The target is a HEPN domain-containing protein from the Microgenomates group.

Target sequence: MDKNNQILAKEWFDSAISDYQYAQVGLKEEMVFPQVAFLSQQIAEKFLKGFLILNQVEPPRMHELPKLLDECIKVDLSLEKIRDACEILTGFYIETRYPPDIPDYTKEEILDAFEKAKVVKEAIEKIISLSSPTL

Starting binder: GKKEFVEELLKEIDNSDIPLWLKSLLKNVIQFFAAARPEGQLKLLEIFQEIMRERLKSVPEEERKEVKKIAEKYEKKLRKKFKELIKE

However plausible they look, all structures and binding effects here are computed, not measured.

Problem: The first trial changes binder A to G at position 35 and R to A at position 55. Where does it stand against the template, the best design so far, initially the starting binder?

Solution: Level in predicted binding, so the template stays. R55 gives up a salt bridge to target D14 and hydrogen bonds to D14 and S18, which suggests these are dispensable. Binder position 35 only grazes the target either way.

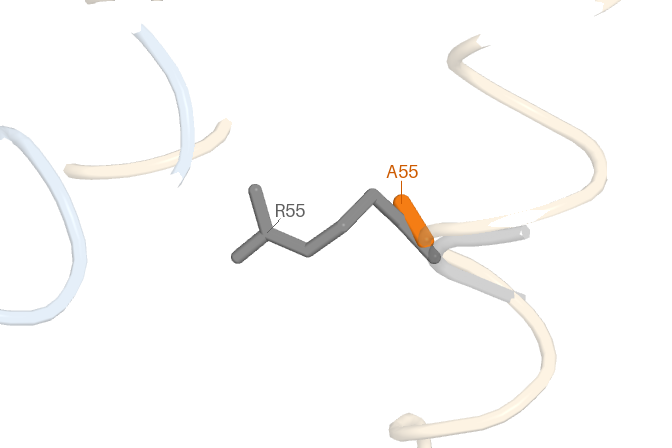
R to A at position 55, old binder overlaid on the new pose: old side chain gray, new orange, and no target residue (blue in close-ups) near enough to draw. The close-ups each come from a single predicted structure, whose polar contacts are dashed; the text follows the consensus of the predictions, so the two can differ.

Problem: What is R to K at position 55 likely to do to binding?

Solution: Likely nothing, and the template stands. Lysine keeps the charge but trades the bonds to target D14 and S18 for a hydrogen bond to Q21.

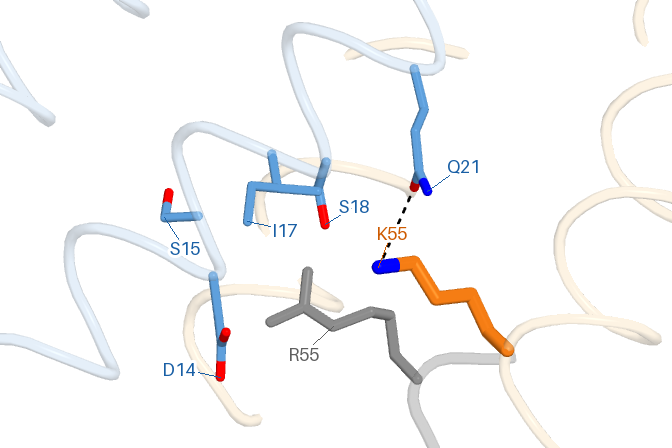
R to K at position 55, with target D14, S18 and Q21.

Problem: Is K to R at position 27, with L to F at position 44, favourable?

Solution: Yes, it is predicted to be favourable and becomes the template. In the binder's third helix, F44 keeps leucine's contacts with target Y22 and adds M31 and F33, while R27 merely brushes target T96. The ring plausibly suits that hydrophobic patch, though neither replacement is tried alone.

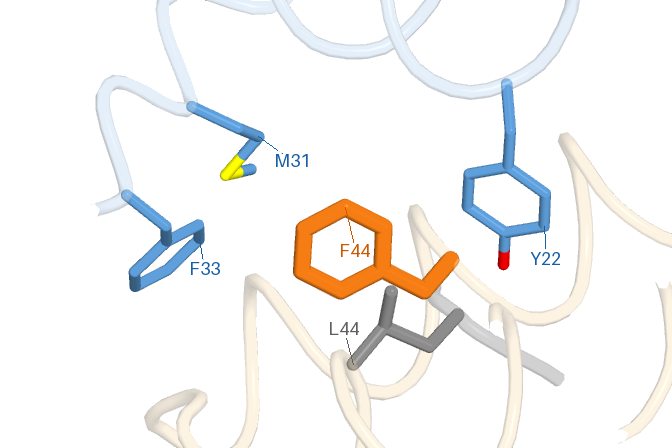
L to F at position 44, with target Y22, M31 and F33.

Problem: Where does F to V at position 32 place the binder?

Solution: Behind the template in predicted binding, so it is dropped. F32, in the second helix, rests against target Y22, Q35 and L39. Valine may be too short to fill that space, but the variant cannot be docked reliably.

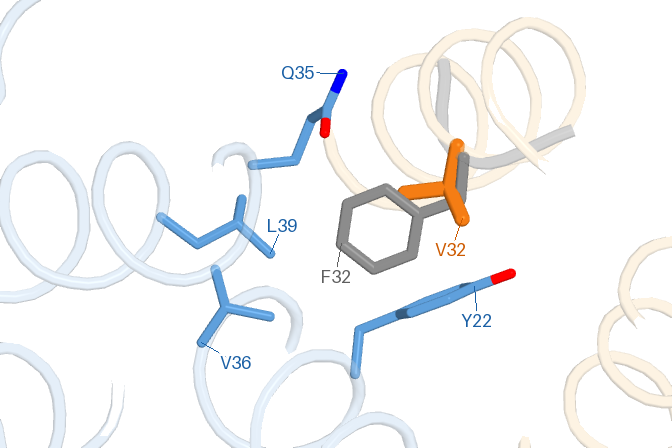
F to V at position 32, overlaid on the earlier pose, with target Y22, Q35 and L39.

Problem: What should F to V at position 32 and I to M at position 47 do together?

Solution: Likely diminish binding greatly, and both are discarded. The pose is again uncertain. Since this fares worse than V32 alone, flexible methionine may substitute poorly for I47 against target Y22 and V25.

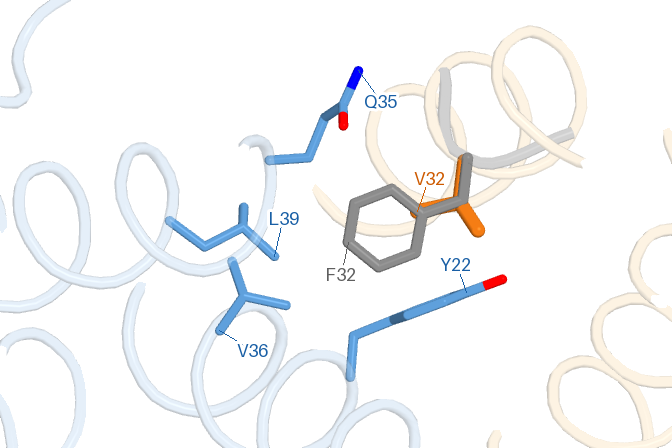
F to V at position 32, overlaid on the earlier pose, with target Y22, Q35, V36 and L39.

Problem: Does binding benefit from I to W at position 47 with F to L at position 48?

Solution: No, the pair is predicted to be unfavourable and is rejected. W47 reaches beyond target Y22 and V25 to G26, E29 and F33, while binder position 48 still only skims Y22. Binder F44 stops packing against Y22, so tryptophan may crowd its neighbour.

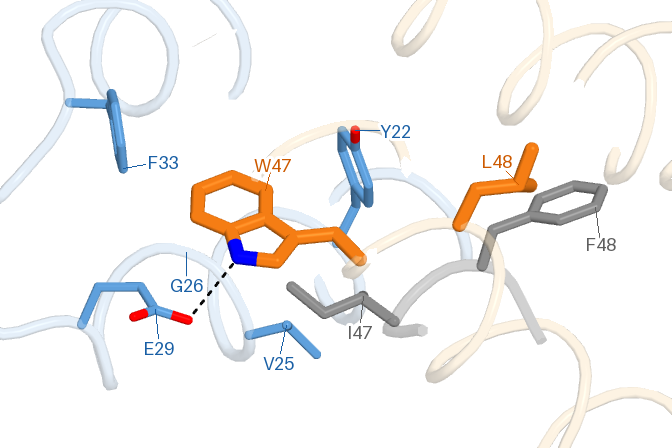
I to W at position 47 and F to L at position 48, with target Y22, V25, G26, E29 and F33.

Problem: How does N to A at position 28, with F to V at position 32, compare with the template?

Solution: It falls behind in predicted binding and is set aside. Alanine cannot make N28's hydrogen bond to target D19, but no dependable pose emerges. V32 alone also loses, so the cost of A28 is unclear.

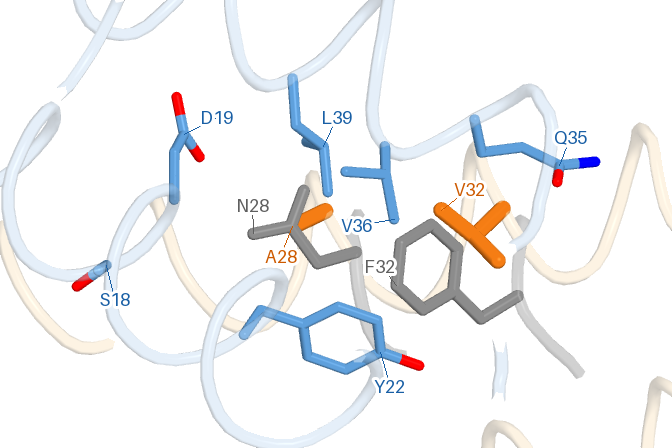
F to V at position 32 and N to A at position 28, with target D19, Y22, Q35 and L39.

Problem: What is the likely effect of I to V at position 51?

Solution: Binding is likely enhanced greatly, giving a new template. I51 touches target Y22, whereas the smaller valine also meets Q21 and V25. Removing one carbon may let the third helix settle closer, and binder L20, F32 and F44 gain contacts too.

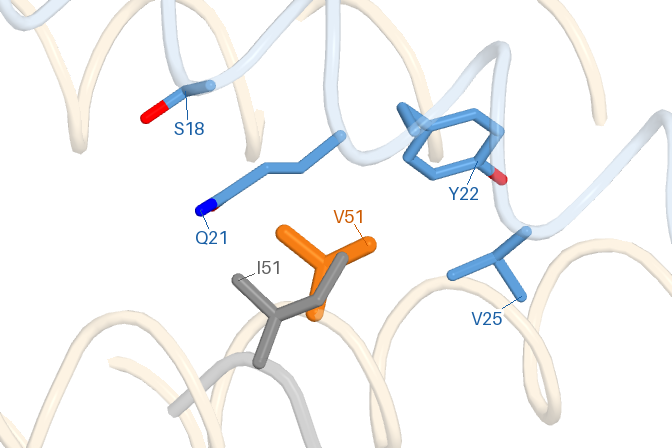
I to V at position 51, with target Q21, Y22 and V25.

Problem: Is Q to N at position 31 a favourable replacement?

Solution: It is predicted to be neutral and is not kept. The shorter amide loses a hydrogen bond to the backbone of target T96 and only brushes the nearby loop, so that bond appears to matter little.

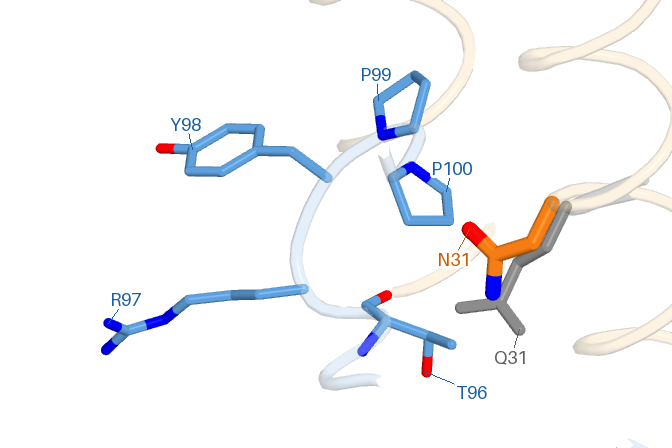
Q to N at position 31, with target T96 through P100.

Problem: Where does the trial of K to E at position 43 stand?

Solution: Behind in predicted binding, so lysine stays. K43 forms a salt bridge with target E29 and leans on F33. Glutamate puts a negative charge beside E29, probably turning attraction into repulsion.

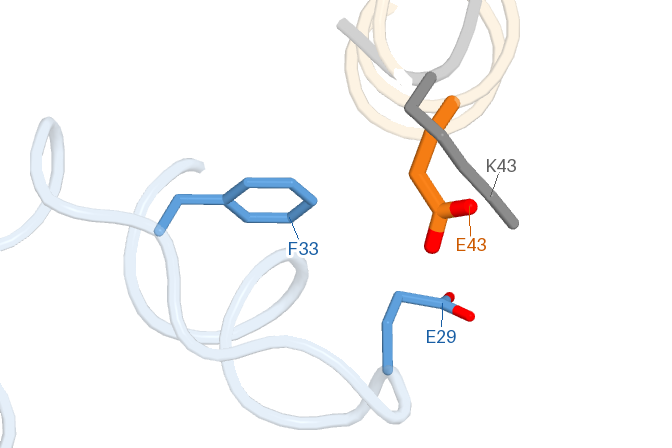
K to E at position 43, with target E29 and F33.

Problem: What might F to I at position 44 do to binding?

Solution: Likely diminish it sharply, so phenylalanine remains. Isoleucine retains a backbone hydrogen bond with target Y22 but loses the packing against Y22, F33 and Q35. Hydrophobicity alone seems insufficient without the ring's reach and flat face.

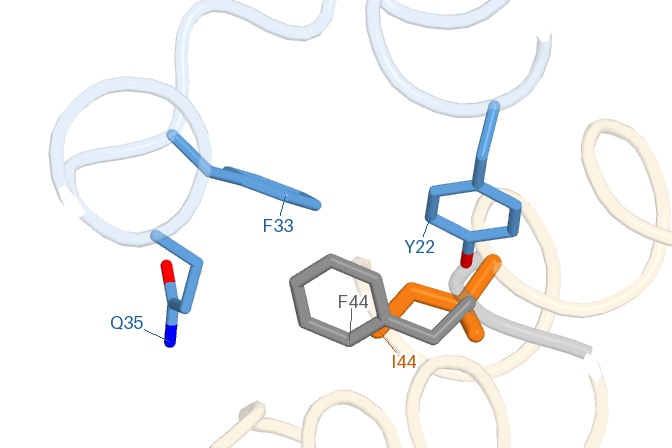
F to I at position 44, with target Y22, F33 and Q35.

Problem: Would G to R at position 40 favour binding?

Solution: Yes, according to the prediction, and it joins the template. Glycine makes no steady contact, while arginine lies against target M31, presumably using its long hydrocarbon stem. Binder F44 also exchanges target Q35 for M31.

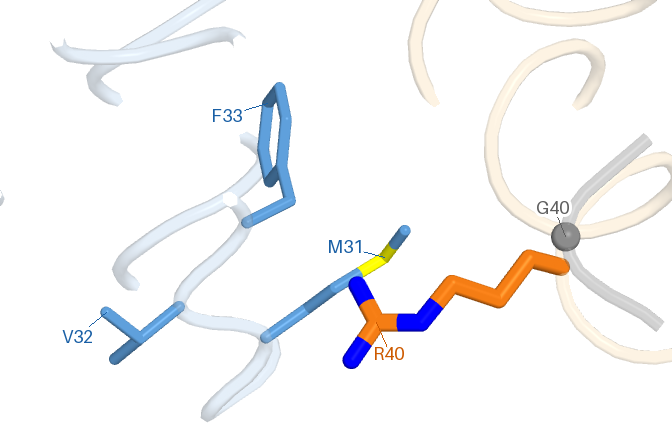
G to R at position 40, with target M31, V32 and F33.

Problem: Where do K to M at position 3 and F to S at position 32 leave the binder?

Solution: Ahead in predicted binding, and both are carried forward. In the first helix, position 3 shifts from target Y98 to P99. S32 replaces the ring's packing with hydrogen bonds to target Y22 and Q35, and binder N28 gains packing against Y22 and L39. Serine's hydroxyl may supply what valine lacks, although credit cannot be divided between the replacements.

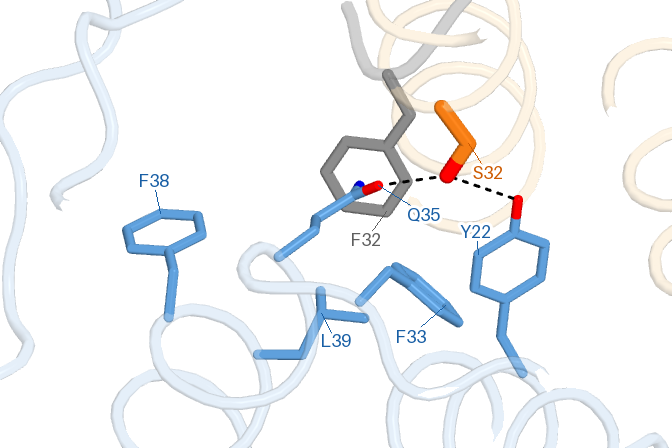
F to S at position 32, with target Y22, Q35, F38 and L39.

Problem: How is R to Y at position 55 likely to affect binding?

Solution: It likely diminishes it, so arginine stays. Tyrosine exchanges the salt bridge with target D14 for packing on S18 and Q21. Alanine and lysine lose that bridge harmlessly in earlier trials, so the bulky ring is the likelier cause, perhaps shifting binder S24, which loses its bond to target D19.

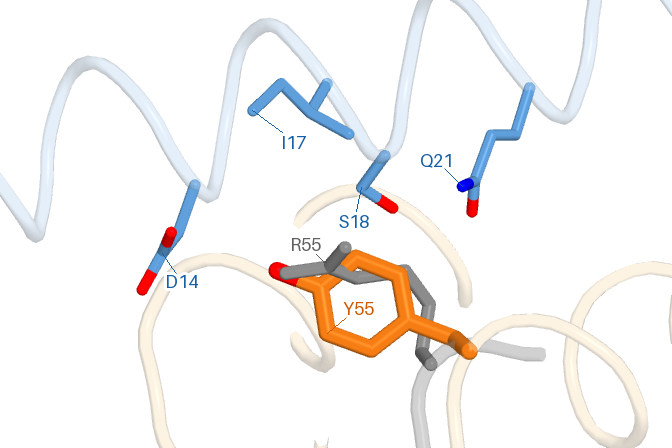
R to Y at position 55, with target D14, S18 and Q21.

Problem: Is L to D at position 25, with R to K at position 40, favourable?

Solution: No, it is predicted to be strongly unfavourable and is dropped. With no trustworthy pose, the cause is uncertain. Burying a charge where L25 meets target Y22 seems costlier than the conservative replacement beside target M31.

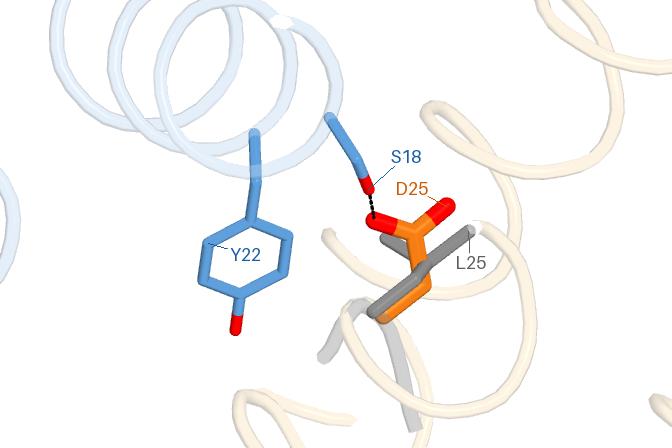
L to D at position 25, with target S18 and Y22.

Problem: How does L to R at position 20, with V to L at position 51, measure up?

Solution: It trails in predicted binding, and the template holds. R20 extends from target S15 to E11 and W12, while L51 keeps Y22 and V25 but loses Q21. This fits a preference for valine's small size, though R20 may share the blame.

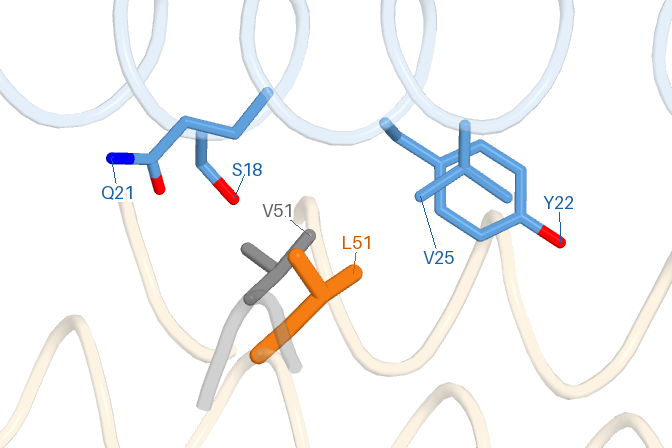
V to L at position 51, with target Q21, Y22 and V25.

Problem: What are E to R at position 7 and R to K at position 40 likely to do?

Solution: Likely nothing, so neither is adopted. Position 7 touches target Y98 with either charge, and K40 lies against target M31 as arginine does. This points to D25 as the main liability in the earlier trial with K40.

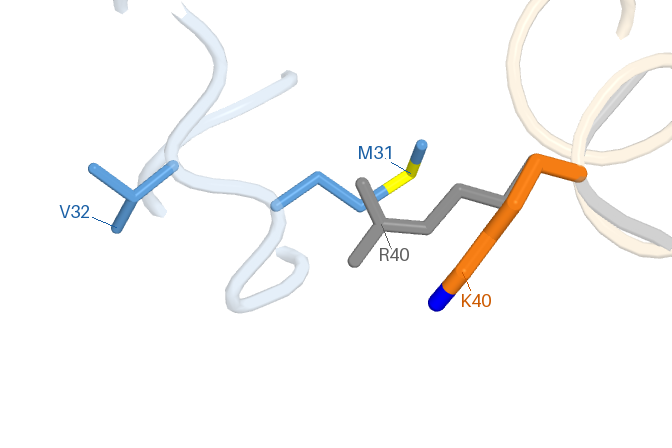
R to K at position 40, with target M31 and V32.

The best design carries M3, R27, S32, R40, F44 and V51. It is predicted to bind far better than the starting binder, with a confidently modelled interface.

Final binder: GKMEFVEELLKEIDNSDIPLWLKSLLRNVIQSFAAARPERQLKFLEIFQEVMRERLKSVPEEERKEVKKIAEKYEKKLRKKFKELIKE

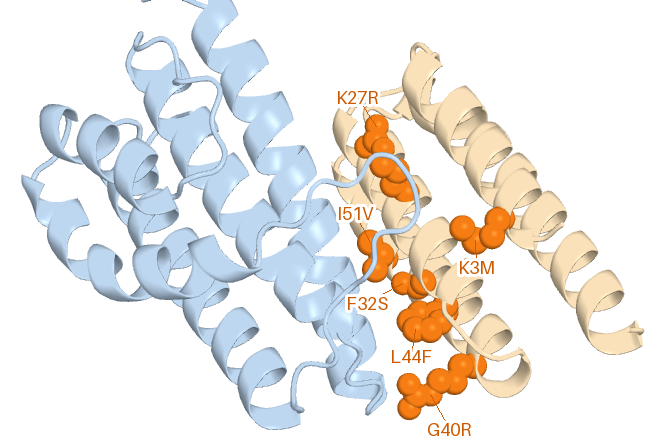
The final complex, target pale blue and binder pale orange, with side chains that differ from the start as orange spheres.

The predictions favor a close fit of the binder's second and third helices around target Y22. They favor small, branched valine at binder position 51, phenylalanine at 44 against target M31 and F33, and a long arginine or lysine at 40 beside M31. Binder L25 and I47 supply hydrophobic packing, and lysine is preferred to glutamate at 43, near target E29.

Polar contacts complete the modelled interface: binder S24 and N28 bond to target D19, and S32, tried only alongside M3, bonds to target Y22 and Q35. Binder positions 7 and 31 appear tolerant, and position 55 seems not to need its salt bridge.

The predictions argue against binder V32, E43, I44 and Y55. Less certainly, because they come paired with other replacements, they also disfavor D25, M47, W47 and L51.